Client: My target, a (2Fe-2S)-binding protein from Actinomycetota, presents aromatic side chains among many acidic ones. How can an antibody cover the rings while satisfying the charges around them?

The target sequence is: MAASKVATLGELTDAVPHRVEVDGVPVCLVRFGDEVKAIHDTCSHQEWSLTDGGTVYGNEVECSLHGSAFDLDDGRPSSLPATRPIPTFAVEIDGDAVLLDVHAPTNDAPFPDH

The starting Fv is: VH: QVQLQESGPGLVQPSQSLSITCTVSGFSLTSYLVHWVRQSPGKGLEWLGVIINPEPTRYNAAFISRLSISKDNSKSQVFFKMNSLQTNDTAIYFCVRATLRTLGMDYWGQGTLVTVSA VL: DVLMTQTPLSLPVSLGDQASISCRSSQTIERASGNTYLEWYLQKPGQSPKLLIYKVSNRFSGVPDRFSGSGSGTDFTLKISRVEAADLGVYYCFQGGKIPQTFGGGTKLEIK

Here is the predicted structure of the unmutated complex.
Amino acid sequence: MAASKVATLGELTDAVPHRVEVDGVPVCLVRFGDEVKAIHDTCSHQEWSLTDGGTVYGNEVECSLHGSAFDLDDGRPSSLPATRPIPTFAVEIDGDAVLLDVHAPTNDAPFPDH
Amino acid sequence: QVQLQESGPGLVQPSQSLSITCTVSGFSLTSYLVHWVRQSPGKGLEWLGVIINPEPTRYNAAFISRLSISKDNSKSQVFFKMNSLQTNDTAIYFCVRATLRTLGMDYWGQGTLVTVSA
Amino acid sequence: DVLMTQTPLSLPVSLGDQASISCRSSQTIERASGNTYLEWYLQKPGQSPKLLIYKVSNRFSGVPDRFSGSGSGTDFTLKISRVEAADLGVYYCFQGGKIPQTFGGGTKLEIK
């Protein structure tokens, strides 16, 4: 599968989680200047949406439900109660276009059942 | 050129409130964090809180009942308000820029001395 | 709260010496992901602190490579390989990984 455009840089505010849905997969995008990180939008603890009230602090996004946080580079949990990683995706920037392929995750984390 | 400049009252009487305005230039408040830190001879450097873009502030729990931090991105200003000052709140107060991802506090204001005296 | 303990409190040196400053945290400041938000600052008399090192060992832009940071867990070290006059002042370690974020008490680097 090939990467597709999922957003533009202009749509993204630095360090504010932004949700897109790509082929039925909810993705959390986080912009840092000219760079964008992409992880699955579902917290591995209780399947809560990371973009639904989630906050970014440093290289991590924190779930609003119970405060589980995940590293934006590798999807590993950085704070309890979550103990399992979430899928991460490589992001390409072409002009202002944000591209990714949800069928080519960059880690081995399982996709949630939903 | 990155700059942060604190503007405060200098002298405050006990039980009064402190308001400090931090005016920034050379960067956007939407692209960086701003911390508040104070320095006193008795307690050294103390972290007070951070305002996160654009969402709620995180506070040091020792101050949370009397401290409020807010900002106006369009005016490039961050506002610090602390209630119920006592003499041990005498310190130099700094506003400090930090990078969003690595969190390093890379540019500090020059600080403003606040003296709490009866 | 995480207590950050620096040793020594005062470090007299001659110019050209190597200097080593220790910072110990009262509990681990490493996040479960492996990120460790440990920083070093230099404050010269009459000035605000300036960032030297972030995330244990990364030099901030413009910081000379004679400064190096290391450590893990609860034990962290700042080294200066050849002290220059511009390096004199008070060094602080800082942890940003746990709220409240906390500073060490400082180490004064001064001429013998």

Consultant: Every structure and binding effect here is computed, with nothing measured. Numbering runs sequentially along each chain.

Initially, heavy-chain Leu33, Ile52, Arg58 and Leu103 surround target Tyr57, while heavy-chain Leu100 and Arg101 lie against target Phe32. The first light-chain loop meets target Glu60 and Asp71. Each step is compared with the template, the best design so far.

Client: Should I expect heavy-chain phenylalanine in place of Leu33 and tyrosine in place of Leu103, with light-chain tyrosine in place of Arg31, to boost binding?

Consultant: No, expect a steep decline. Both leucines touch target Tyr57, and the arginine forms a salt bridge with target Glu60. The variant cannot be placed reliably, so crowding by larger rings and a lost charge pair are only inferences.

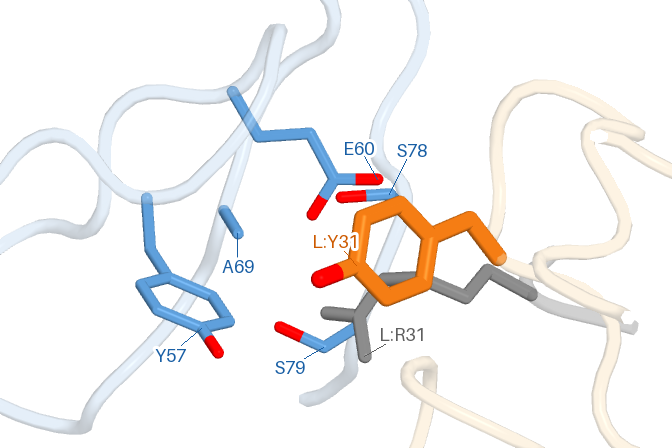
Light-chain tyrosine (orange) in place of Arg31 (gray), overlaid on the template's pose near target Tyr57, Glu60 and Ser78 (blue). Each close-up shows one of several predicted models, with close polar atoms joined by dashes; only those that persist from model to model count as bonds in the text.

Client: Is binding lower or higher with heavy-chain phenylalanine in place of Thr30, leucine in place of Arg101 and serine in place of Thr102?

Consultant: Higher, by prediction, and this becomes the template. Arg101 pairs with target Glu35 but sits near the positive target Lys37. Leucine gives up that salt bridge and a backbone hydrogen bond to target Asn59, yet still rests against target Phe32 and Asn59. Packing without repulsion may be the advantage, though no mutation is isolated. Position 30 only grazes the target, and 102 makes no lasting contact.

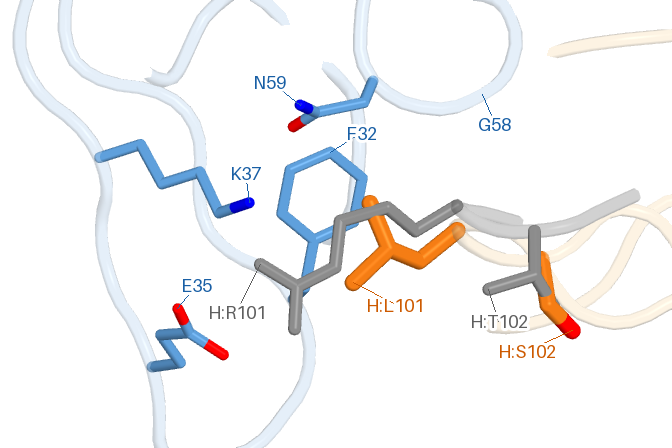
Heavy-chain leucine in place of Arg101 and serine in place of Thr102, near target Phe32, Glu35 and Lys37.

Client: What happens to affinity with heavy-chain phenylalanine in place of Pro56, plus light-chain glutamine in place of Ala32 and tyrosine in place of Gln101?

Consultant: Predicted affinity falls sharply. In the template, the proline touches target Thr55, the alanine touches target Ser78, and the glutamine hydrogen-bonds to target Tyr57. All three replacements are larger and may not fit, but there is no dependable structure to check.

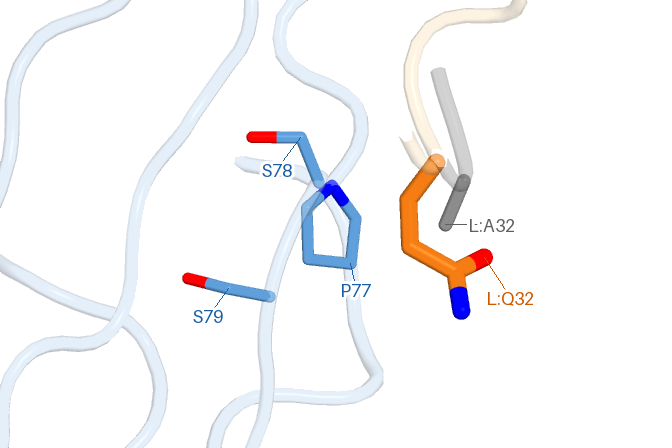
Light-chain glutamine in place of Ala32, overlaid on the template's pose near target Pro77 and Ser78.

Client: Do heavy-chain valine in place of Leu101, plus light-chain asparagine in place of Ser33 and phenylalanine in place of Gly96, damage the interface?

Consultant: Yes, binding likely suffers badly, and the docking becomes uncertain. Ser33 nestles against target Asp71 and Ser78 and hydrogen-bonds to target Glu60, while Gly96 skims target Tyr57. Both spaces may be too tight for more bulk, and valine may fall short of target Phe32.

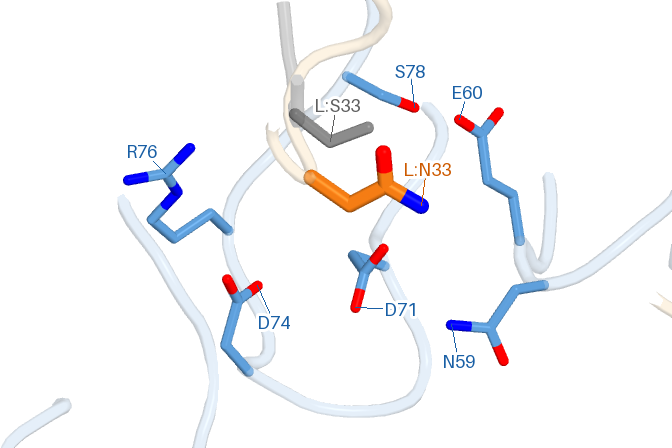
Light-chain asparagine in place of Ser33, overlaid on the template's pose near target Glu60, Asp71 and Ser78.

Client: Consider heavy-chain isoleucine in place of Leu103 with light-chain aspartate in place of Ser33. Would dropping them mean missing a better binder?

Consultant: No, drop them; modelled binding declines greatly, with no trustworthy pose. Aspartate would bring negative charge beside target Glu60 and Asp71. Isoleucine branches closer to the backbone, which could disturb leucine's fit against target Tyr57 and Gly58.

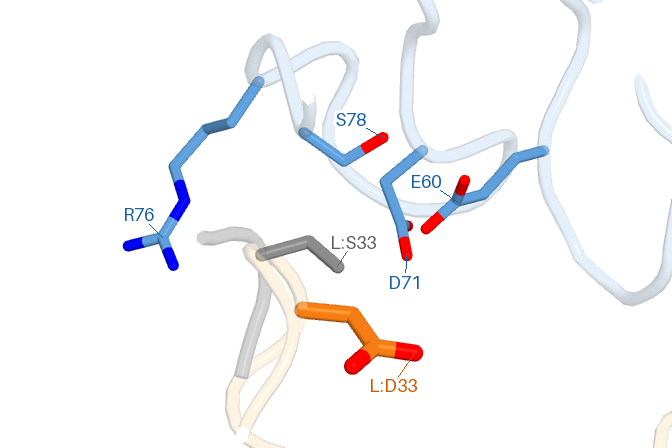
Light-chain aspartate in place of Ser33, overlaid on the template's pose near target Glu60 and Asp71.

Client: Does heavy-chain tyrosine in place of Phe30, with light-chain histidine in place of Arg31, represent an improvement?

Consultant: No, a large predicted regression. Phe30 only brushes target Thr13 and Asp14, whereas Arg31 pairs with target Glu60. Histidine, shorter and mostly neutral, probably cannot keep that salt bridge, although the variant's placement is uncertain.

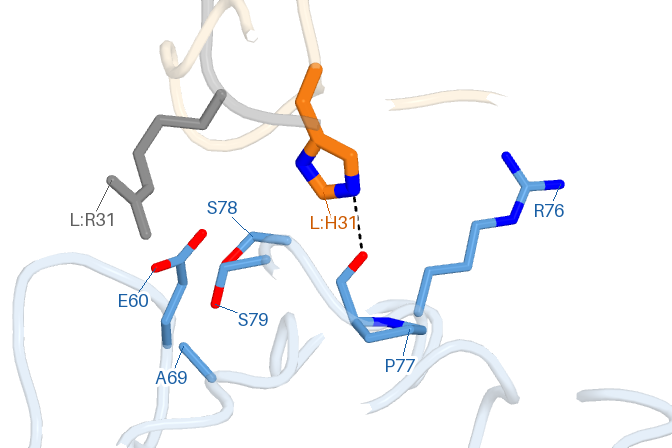
Light-chain histidine in place of Arg31, near target Glu60 and Ser78.

Client: Should I expect heavy-chain methionine in place of Val34 and alanine in place of Pro56 to boost binding?

Consultant: Yes, a boost is likely, and both join the template. Position 34 has no persistent target contact either way, and alanine touches target Thr55 less than proline does. The contacts do not explain this gain.

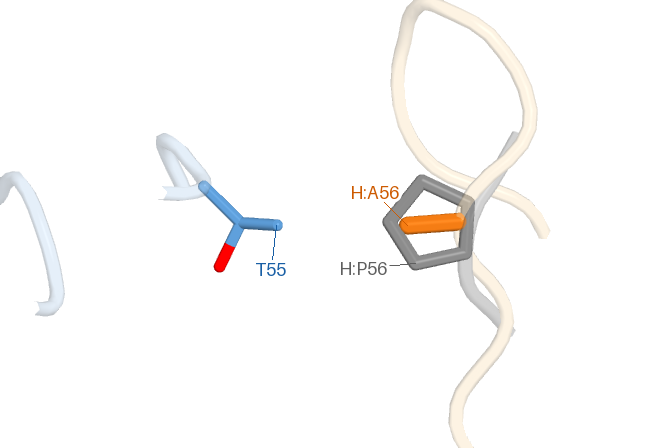
Heavy-chain alanine in place of Pro56, beside target Thr55.

Client: Is binding lower or higher with heavy-chain serine in place of Ala56 and isoleucine in place of Leu100, plus light-chain leucine in place of Arg31?

Consultant: Much lower, as computed. Removing Arg31 costs the salt bridge to target Glu60 and a hydrogen bond to target Ser78. Isoleucine retains target Ala15, Phe32 and Gly58 but loses Asp14, while position 56 stays marginal. New hydrogen bonds, from light-chain Asn35 to target Asp71 and light-chain Gly96 to target Tyr57, apparently cannot compensate.

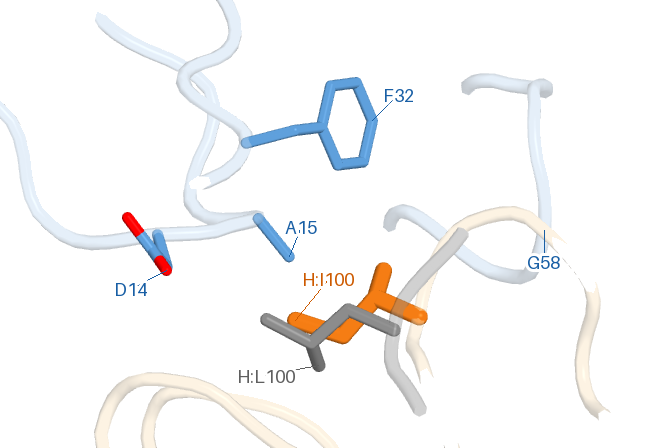
Heavy-chain isoleucine in place of Leu100, near target Asp14, Ala15, Phe32 and Gly58.

Client: What happens to affinity with heavy-chain threonine in place of Phe30 and light-chain glycine in place of Ser33?

Consultant: Predicted affinity rises, and both carry forward. Serine's packing against target Asp71 gives way to a backbone hydrogen bond with target Asp74. Light-chain Arg31 gains packing against target Glu60 and Ser78, and light-chain Ala32 trades its hydrogen bond with target Arg76 for packing. Glycine's flexibility may let the loop settle, though the restored, peripheral Thr30 could also contribute.

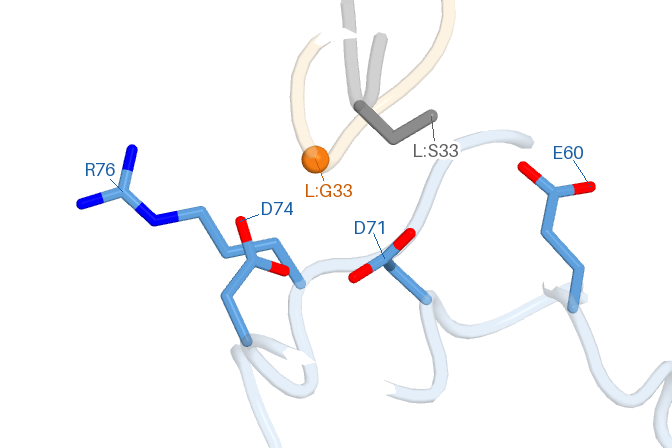
Light-chain glycine in place of Ser33, near target Asp71, Asp74 and Arg76.

Client: Can you tell me whether heavy-chain proline in place of Leu103, with light-chain glycine in place of Arg31, damages the interface?

Consultant: Yes, binding likely suffers severely, and no credible complex emerges. Glycine cannot replace the salt bridge to target Glu60, and proline may distort the loop where leucine meets target Tyr57 and Gly58.

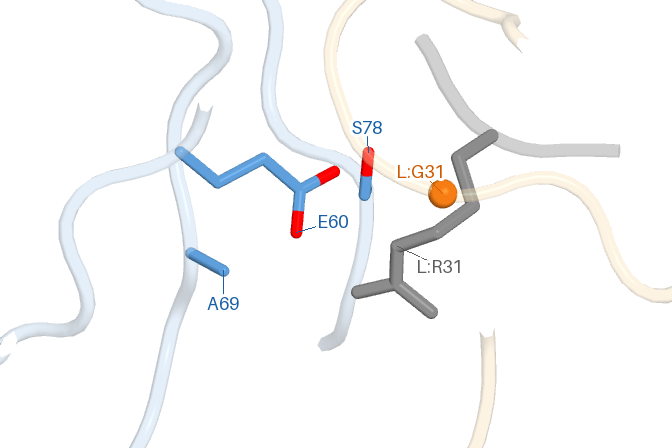
Light-chain glycine in place of Arg31, overlaid on the template's pose near target Glu60 and Ser78.

Client: Take isoleucine in place of both heavy-chain Leu103 and light-chain Ala32. Would skipping that variant mean missing a better binder?

Consultant: No, expect far weaker binding. Leu103 covers target Tyr57 and Gly58, and Ala32 fits against target Arg76 and Ser78, with a backbone hydrogen bond to the latter. Branching near the backbone could upset either fit, but the variant's geometry is unresolved.

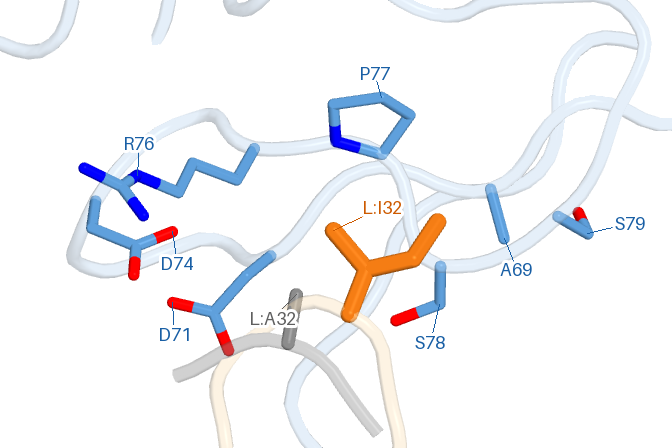
Light-chain isoleucine in place of Ala32, overlaid on the template's pose near target Arg76 and Ser78.

Client: Do light-chain glycine in place of Tyr37 and glutamate in place of Gly97 represent an improvement?

Consultant: No, a major regression is predicted. Tyrosine's hydrogen bond to the backbone of target Asn59 disappears, and glutamate finds no steady partner. Heavy-chain Val50 gains contact with target Tyr57, but other contacts with target Gly58 and Ser78 are lost, suggesting that neighbouring loops shift.

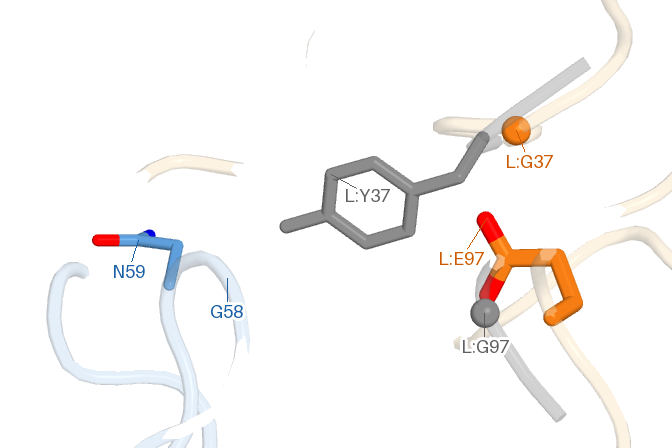
Light-chain glycine in place of Tyr37 and glutamate in place of Gly97, with target Gly58 and Asn59.

Client: Should I expect heavy-chain valine in place of Met34 and arginine in place of Leu101, plus light-chain serine in place of Gly33, to boost binding?

Consultant: No, expect a decline. All three restore starting residues. Arginine forms salt bridges with target Glu35 and Asp73 but again approaches target Lys37. Serine touches target Asp71 and loses the bond to target Asp74, while position 34 stays off the interface. Added salt bridges do not guarantee a better prediction.

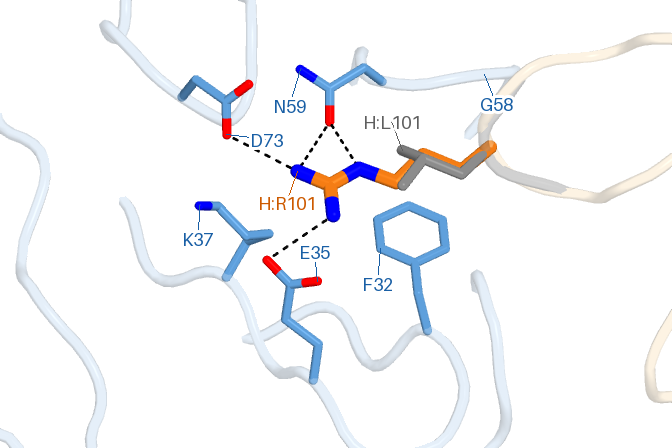
Heavy-chain arginine in place of Leu101, near target Glu35, Lys37 and Asp73.

Client: Is binding lower or higher with tyrosine in place of both heavy-chain Ser31 and Ile52, plus light-chain glutamine in place of Tyr37?

Consultant: Far lower, by prediction, with no reliable pose. Ser31 hydrogen-bonds to target Asp14, Ile52 lies against target Tyr57, and Tyr37 reaches the backbone of target Asn59. The new rings may crowd the site, and glutamine may not reach as far.

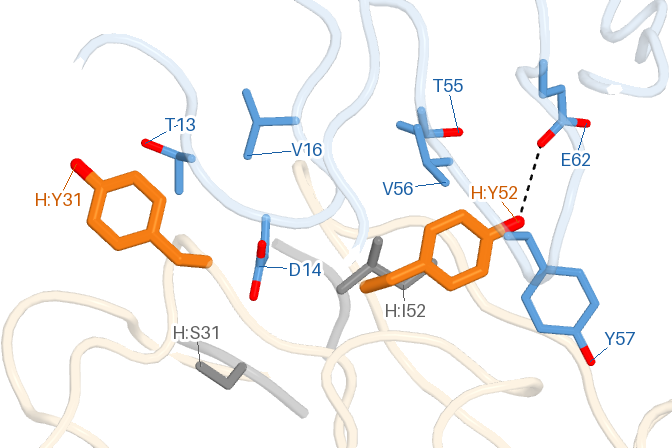
Heavy-chain tyrosines in place of Ile52 and Ser31, near target Asp14, Val16 and Tyr57.

Client: Which design is best overall?

Consultant: The template from the ninth step, predicted to be far better than the start, with a confidently modelled interface. It carries heavy-chain Met34, Ala56, Leu101 and Ser102, and light-chain Gly33.

Its sequence is: VH: QVQLQESGPGLVQPSQSLSITCTVSGFSLTSYLMHWVRQSPGKGLEWLGVIINPEATRYNAAFISRLSISKDNSKSQVFFKMNSLQTNDTAIYFCVRATLLSLGMDYWGQGTLVTVSA VL: DVLMTQTPLSLPVSLGDQASISCRSSQTIERAGGNTYLEWYLQKPGQSPKLLIYKVSNRFSGVPDRFSGSGSGTDFTLKISRVEAADLGVYYCFQGGKIPQTFGGGTKLEIK

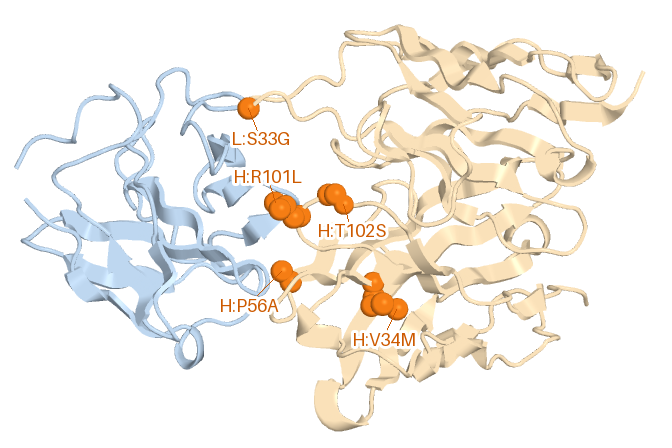
The final complex, with the target pale blue, the binder pale orange and side chains differing from the start as orange spheres.

Client: What does this target want from a binder?

Consultant: Since the mutations come in groups, individual preferences are inferred. The predictions favor aliphatic side chains against the target's rings: heavy-chain Leu33, Ile52 and Leu103 around Tyr57, and heavy-chain Leu100 and Leu101 on Phe32. Around that core, they favor light-chain Arg31 paired with target Glu60, and hydrogen bonds from heavy-chain Ser31 to target Asp14, light-chain Tyr37 to target Asn59 and light-chain Gln101 to target Tyr57. Light-chain positions 32 and 33 fare best small, making backbone hydrogen bonds.

They disfavor replacing light-chain Arg31 or heavy-chain Leu103, adding rings around target Tyr57, setting positive charge beside target Lys37, and bringing bulk or negative charge to light-chain position 33.